# Mutating a nanobody against the S23 ribosomal protein

The target is the S23 ribosomal protein from Acidobacteriaceae.

Target sequence: MQDFRQLAVWKRAHLLVLHIYEASEAMPEAERFGLLLNLRRTAISVASKIAEGSGRGSDAKFAIELRRSRAAITELEYLLLLSRDLGHLPETQFQSLTEEIVEVRKMISGLISRLTTAP

Starting nanobody, numbered sequentially along the chain: QWQLVESGGGLVQAGGSLRLSCTASGFTVSKYSMGWYRQTAGNEREWVAFIYKDGFTNYADSVKGRFTISRDNAKNTVYLQMNSLKPEDTAVYYCATARSPSGRWYDYWGQGTPVTVSS

Backbone model:
Amino acid sequence: MQDFRQLAVWKRAHLLVLHIYEASEAMPEAERFGLLLNLRRTAISVASKIAEGSGRGSDAKFAIELRRSRAAITELEYLLLLSRDLGHLPETQFQSLTEEIVEVRKMISGLISRLTTAP
Amino acid sequence: QWQLVESGGGLVQAGGSLRLSCTASGFTVSKYSMGWYRQTAGNEREWVAFIYKDGFTNYADSVKGRFTISRDNAKNTVYLQMNSLKPEDTAVYYCATARSPSGRWYDYWGQGTPVTVSS
């Protein structure tokens, strides 16, 4: 088992969560239990699935949770696009967050590949 | 009323360096995330660099390792240090910020500062 705090992918995913919280600070009150809730919950899921997977005790089980994290980051990408199109996320933050998403997704995919590559 | 004024552009030979400045008035730069964009004739603006309120920085792949965004809160100014410049870096560079009057976000742009990199 690995301490998730030592994983580069978790470090980058955790920063993404913090930046999503910053970007959503000005979300309208009407979205508190809708878009805001979903955005933050989905962002948390990216990092939390990585941490959970690192504790599962096998590479196969870790890869399963990493695939769930990758699914969550794809949903997050959509929620950011929706937030921008609804006027709740400035273009400057949308572009930077999208680049972070691309980087984290690449790191997740690379780790899955390493964990599932046949000997 | 908020203003962003870019400066520091000019003509430089390939391999050279420039430092662009973006001075804000009407608001405090440390309270907002800030970014740099660039635009060549006939093309859409391309994101270059971003600095979050917490100071984390992020960069487009085309400039990673060559450009550095930073902030000087005492001068209410954001900088873009551009090293190892290439002819493809030739563009008008814009500073941008998010704004949240009454819970709405707008991208706010300065006038731009032109940069020409000769071969």

All structures and binding effects here are predicted by computer, not measured in a laboratory.

## Variant 1: serine 102 to arginine

Would mutating serine 102 to arginine in CDR3 let the binder outcompete the starting design?

Result: Yes, by a wide predicted margin, and the mutation is kept. Neither residue holds a steady contact with the target, so the effect may be indirect. Binder Asn58 gains a hydrogen bond to target Ser96 and binder Trp105 meets target Leu89, while binder Asp107 loses its hydrogen bonds to the target backbone.

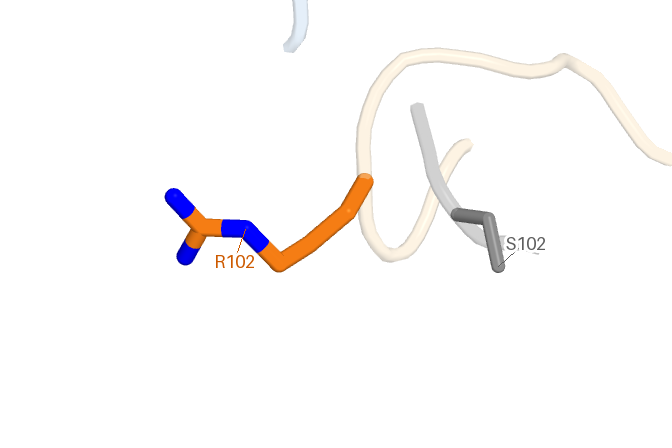
Serine 102 (gray) to arginine (orange), with no target residue (blue in other close-ups) near enough to draw. These views use one predicted model apiece and draw its polar contacts as dashes; some don't hold up in repeat predictions, and the text doesn't count them.

## Variant 2: serine 33 to arginine

If CDR1 serine 33 were mutated to arginine, would the binder lose grip?

Result: Yes, its predicted grip loosens greatly. Ser33 hydrogen-bonds to target Glu22, whereas the arginine variant cannot be placed reliably on the target. Arginine could pair with glutamate in principle, but is probably too long for this spot.

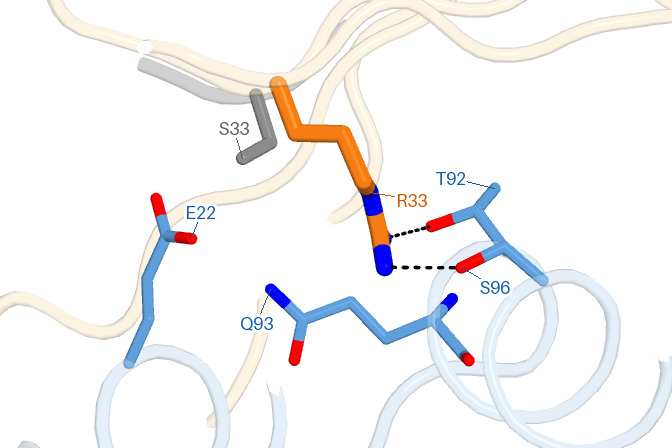
Serine 33 to arginine, with target Glu22, Thr92, Gln93 and Ser96.

## Variant 3: alanine 98 to arginine

Does alanine 98 to arginine, in CDR3, give better affinity than the best design so far?

Result: No, predicted affinity is far poorer. Alanine's methyl group rests against target Pro90, and with arginine no convincing complex emerges. This small nonpolar contact likely leaves little room for a bulky, charged group.

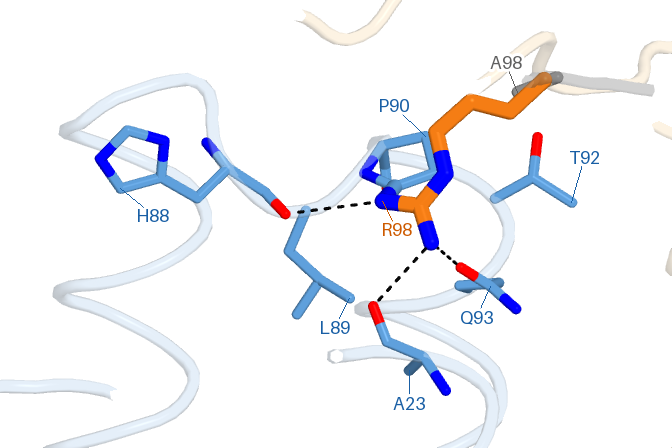
Alanine 98 to arginine, with target residues including Leu89, Pro90 and Gln93.

## Variant 4: tyrosine 52 to histidine

Which word fits binding after mutating CDR2 tyrosine 52 to histidine: stronger or weaker?

Result: Weaker, as modelled. Tyr52 lies against target His19, Leu97 and Glu100 and hydrogen-bonds to Ser96 and Glu100. Histidine keeps only His19 and adds a hydrogen bond to target Glu22, so its smaller ring seems unable to span these helical surfaces. The salt bridge from binder Lys53 to target Glu25 also goes, though binder Lys64 gains one to target Glu103.

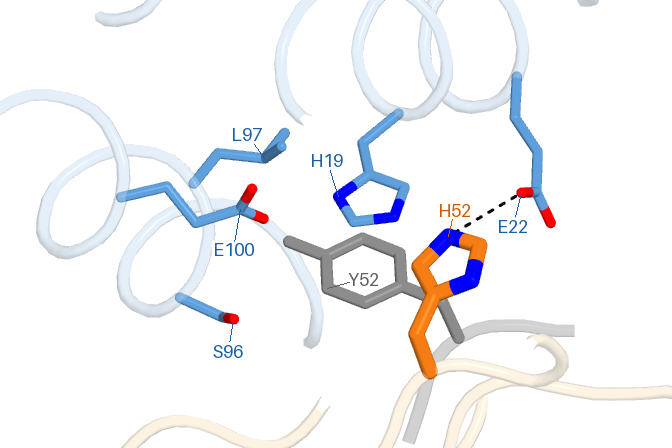
Tyrosine 52 to histidine, with target His19, Glu22, Ser96, Leu97 and Glu100.

## Variant 5: tryptophan 105 to leucine

Would the CDR3 variant tryptophan 105 to leucine outcompete the best design so far?

Result: No, it is predicted to lose heavily. Trp105 covers target His88, Leu89 and Pro90 and hydrogen-bonds to the His88 backbone. Leucine touches target Ala26, His88 and Pro90, but lacks the broad ring and its hydrogen-bond donor, which probably accounts for the loss.

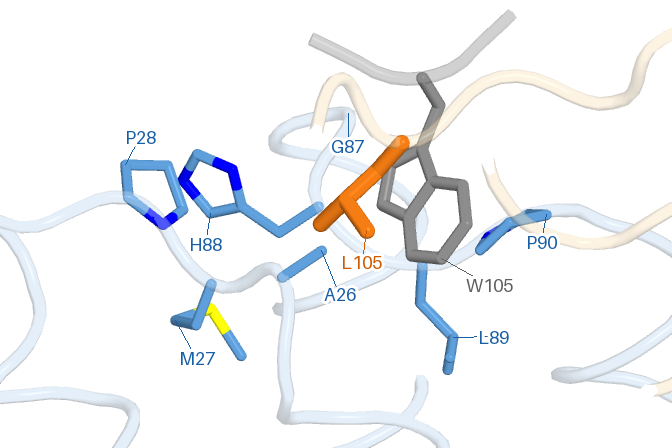
Tryptophan 105 to leucine, with target residues including Ala26, His88, Leu89 and Pro90.

## Variant 6: tyrosine 52 to lysine

Would mutating CDR2 tyrosine 52 to lysine loosen the binder's grip?

Result: Yes, the computed grip is much looser. Tyrosine's contacts with target His19, Ser96, Leu97 and Glu100 give way to an uncertain binding arrangement. Even near target glutamates, a positive charge appears to be no substitute for the ring and hydroxyl.

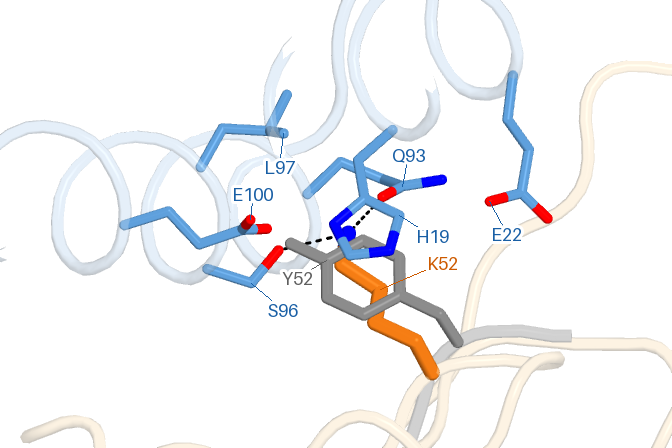
Tyrosine 52 to lysine, with target residues including His19, Glu22 and Glu100.

## Variant 7: tyrosine 59 to valine, serine 100 to tyrosine

Do tyrosine 59 to valine in CDR2 and serine 100 to tyrosine in CDR3 together improve affinity?

Result: No, poorer affinity is expected. Binder position 59 only grazes target Glu99 either way. Tyr100 settles against target Ala26 and Pro90, where serine just brushed Ala26. The added contact does not explain the decline, and neither mutation can be blamed alone.

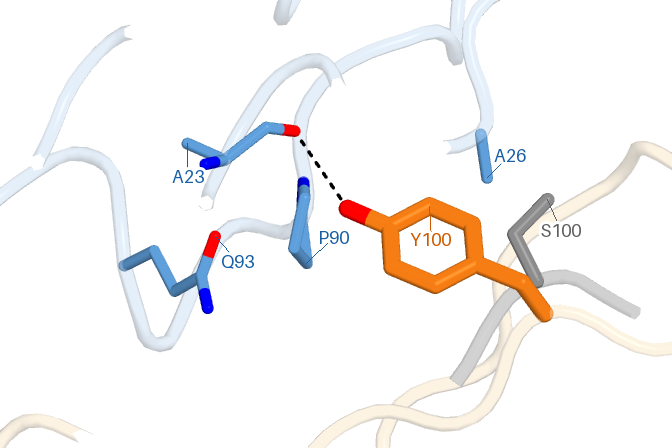
Serine 100 to tyrosine, with target Ala23, Ala26, Pro90 and Gln93.

## Variant 8: aspartate 54 to tyrosine

Is binding stronger or weaker with CDR2 aspartate 54 mutated to tyrosine?

Result: Much weaker, by prediction. Asp54 hydrogen-bonds to target His19, while tyrosine gives up that bond and only skims target Glu22. A short hydrogen-bond acceptor seems to suit the histidine better than a large ring.

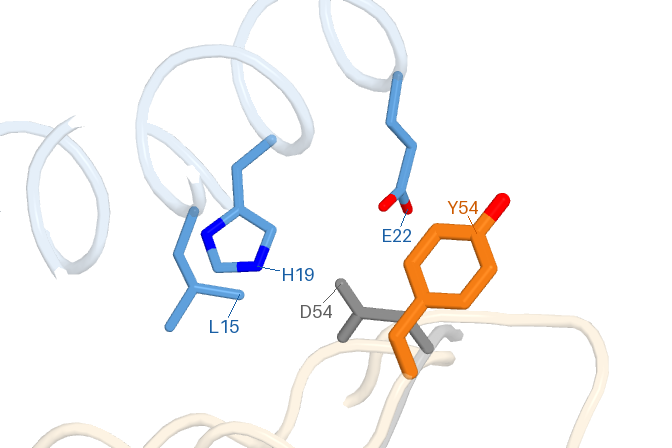
Aspartate 54 to tyrosine, with target Leu15, His19 and Glu22.

## Variant 9: serine 100 to leucine

Would the CDR3 variant serine 100 to leucine beat the best design so far to the target?

Result: No, it is expected to fall far behind. Both residues make only glancing contact with target Ala26, so the contacts leave the loss unexplained. The loop may tolerate bulk poorly here.

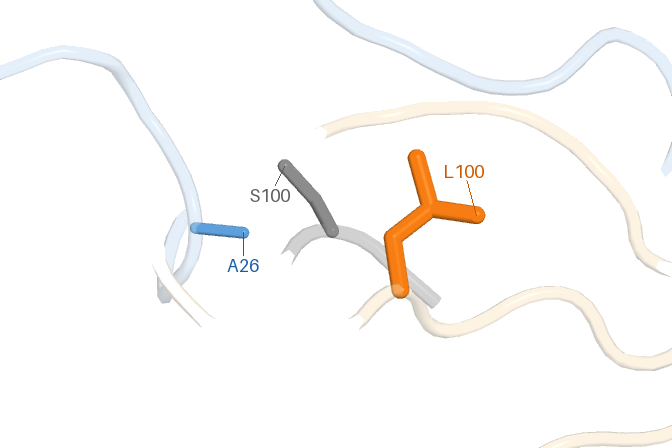
Serine 100 to leucine, with target Ala26.

## Variant 10: aspartate 107 to glutamate

If CDR3 aspartate 107 were mutated to glutamate, would the binder lose grip?

Result: No, its predicted grip tightens, and Glu107 joins Arg102 in the best design so far. Aspartate hardly reaches target Pro90 and Thr92. Glutamate, one carbon longer, lies against target Glu91 and Thr92 and hydrogen-bonds to their backbone. Other contacts shift too: target Glu25 trades its salt bridge with binder Lys53 for a hydrogen bond with binder Ser100. The extra reach may therefore not be what drives the gain.

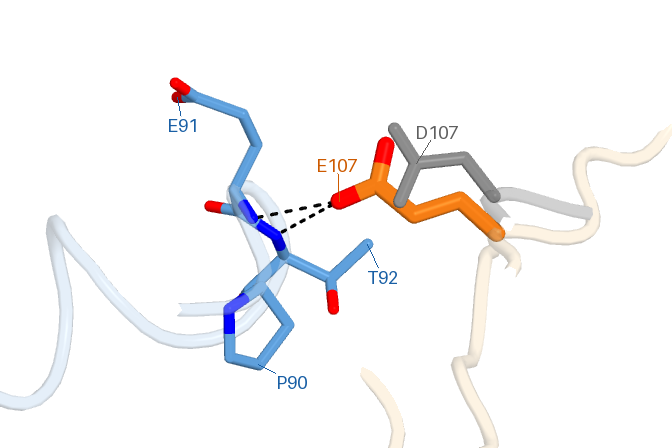
Aspartate 107 to glutamate, with target Pro90, Glu91 and Thr92.

## Variant 11: threonine 97 to leucine, tryptophan 105 to phenylalanine

Do threonine 97 to leucine and tryptophan 105 to phenylalanine, both in CDR3, give better affinity?

Result: No, computed affinity is far poorer. Binder position 97 loses a faint contact with target Thr92. Phe105 sits along target Gly87 to Pro90, but lacks tryptophan's bond to the His88 backbone and its contacts with target Ala23, Glu25 and Ala26. That echoes variant 5, although either mutation could contribute.

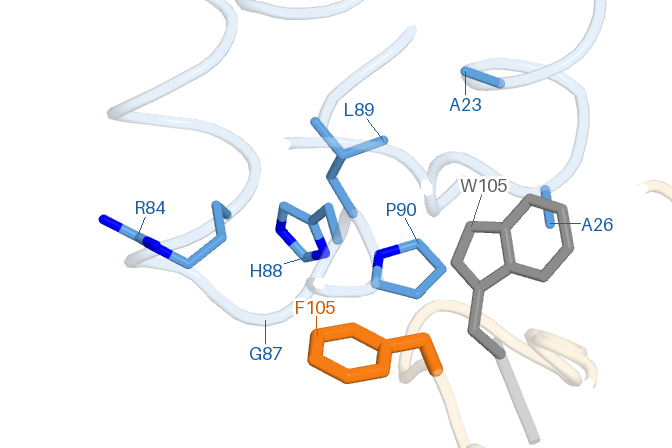
Tryptophan 105 to phenylalanine, with target residues including Ala23, Ala26, His88 and Pro90.

## Variant 12: glycine 103 to leucine

Stronger or weaker: what does glycine 103 to leucine, in CDR3, make the binding?

Result: Far weaker, as modelled. Glycine grazes target Ala26, leucine finds no lasting contact, and binder Ser100 stops resting on that alanine. Glycine may permit a loop shape that leucine disfavors.

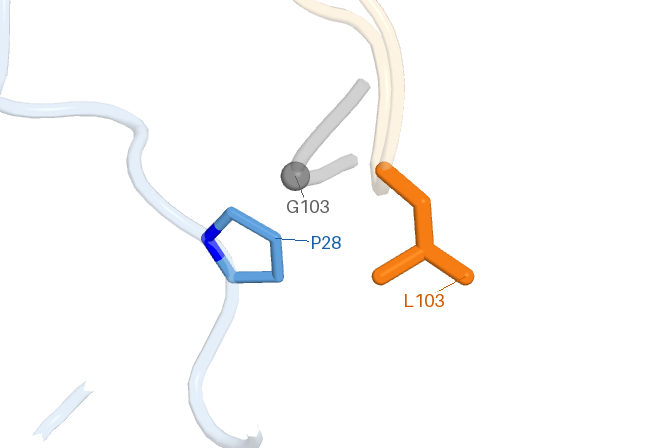
Glycine 103 to leucine, with target Pro28 and the old binder overlaid on the new pose.

## Variant 13: glutamate 107 to threonine

Would the CDR3 variant glutamate 107 to threonine outcompete the best design so far?

Result: Plausibly not; they are predicted to be evenly matched, and Glu107 stays. Threonine gives up the backbone bonds to target Glu91 and Thr92 and only brushes Thr92, which also loses contact with binder Trp109. The tie suggests that those bonds are dispensable.

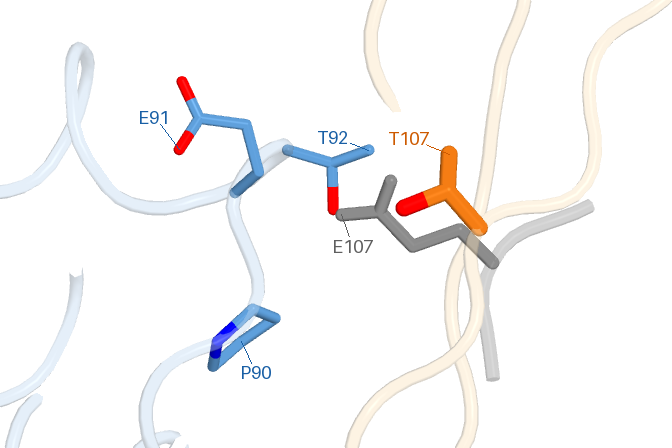
Glutamate 107 to threonine, with target Pro90, Glu91 and Thr92.

## Variant 14: arginine 104 to glutamine, tryptophan 105 to methionine

Would arginine 104 to glutamine and tryptophan 105 to methionine, both in CDR3, cost the binder grip?

Result: Yes, a great deal of its predicted grip. Binder position 104 stays peripheral, skimming target Gly87 instead of Ala26. Met105 keeps target Leu89 and Pro90 and adds Arg84, but loses Ala23, Glu25, Ala26 and the His88 backbone bond. Binder Ser100 also lets go of target Glu25 and Ala26. The missing tryptophan is a likely cause, though the pair does not isolate it.

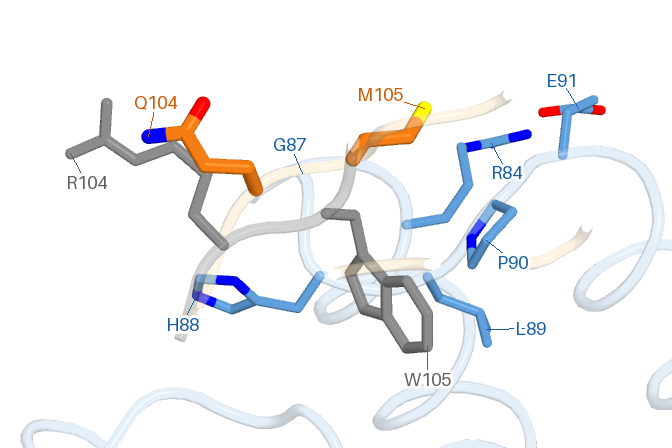
Arginine 104 to glutamine and tryptophan 105 to methionine, with target Arg84 and Gly87 to Glu91, and the old binder overlaid on the new pose.

## Variant 15: serine 100 to alanine, proline 101 to leucine

Do the CDR3 mutations serine 100 to alanine and proline 101 to leucine improve affinity?

Result: Yes, predicted affinity is better, and both are kept. Ser100 hydrogen-bonds to target Glu25 and rests on Ala26, whereas alanine only grazes them. Binder Lys53 regains its salt bridge to that glutamate, and binder position 101 has no steady contact either way. The salt bridge or a loop freed of proline's constraint may help, but neither mutation earns the credit alone.

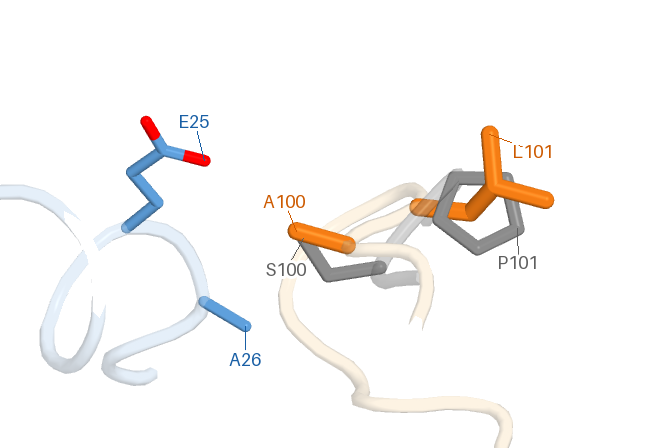
Serine 100 to alanine and proline 101 to leucine, with target Glu25 and Ala26.

## Variant 16: arginine 104 to serine

Is binding stronger or weaker with CDR3 arginine 104 mutated to serine?

Result: Neither; it is predicted to be about equal, and Arg104 stays. Both residues scarcely reach target Ala26, so this side chain probably contributes little.

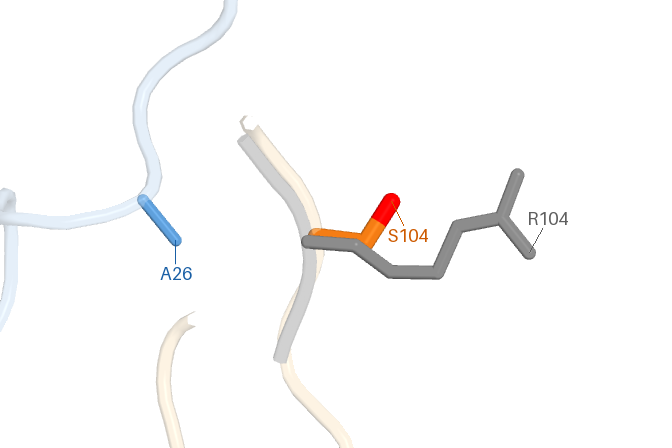
Arginine 104 to serine, with target Ala26.

## Which design is best overall?

Variant 15 is predicted to bind far better than the start, with a confidently modelled interface. It carries serine 100 to alanine, proline 101 to leucine, serine 102 to arginine and aspartate 107 to glutamate, all in CDR3.

Final sequence: QWQLVESGGGLVQAGGSLRLSCTASGFTVSKYSMGWYRQTAGNEREWVAFIYKDGFTNYADSVKGRFTISRDNAKNTVYLQMNSLKPEDTAVYYCATARALRGRWYEYWGQGTPVTVSS

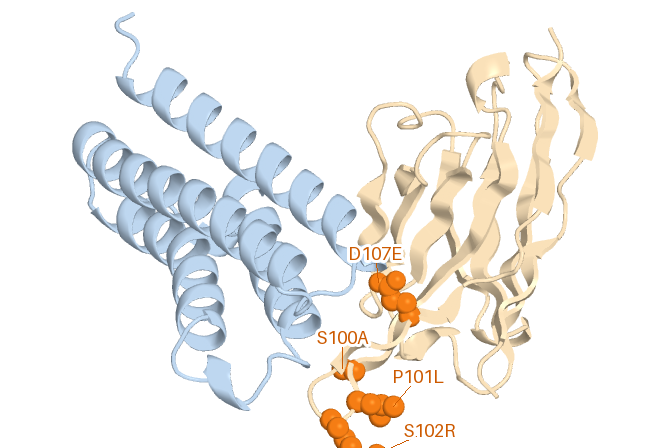
The final complex, with the target pale blue, the binder pale orange and side chains that differ from the start as orange spheres.

## What does this target want from a binder?

The predictions favor two aromatic anchors that also form hydrogen bonds: binder Tyr52 across target His19, Ser96, Leu97 and Glu100, and binder Trp105 against the target loops around Ala26 and His88 to Pro90. They favor short side chains nearby, with binder Ser33 at target Glu22, binder Asp54 at target His19 and binder Ala98 at target Pro90. The binder's Tyr37, Trp47, Phe50 and Phe56 add aromatic contact, and its Lys53 and Lys64 form salt bridges, though no variant tests these.

Elsewhere in CDR3, the predictions favor Arg102, Gly103 and the pairing of Ala100 with Leu101, despite little direct contact. Position 107 accepts glutamate or threonine, and 104 accepts arginine or serine. The predictions argue against bulky side chains at binder positions 33, 54, 98, 100 and 103, and against replacing either aromatic anchor.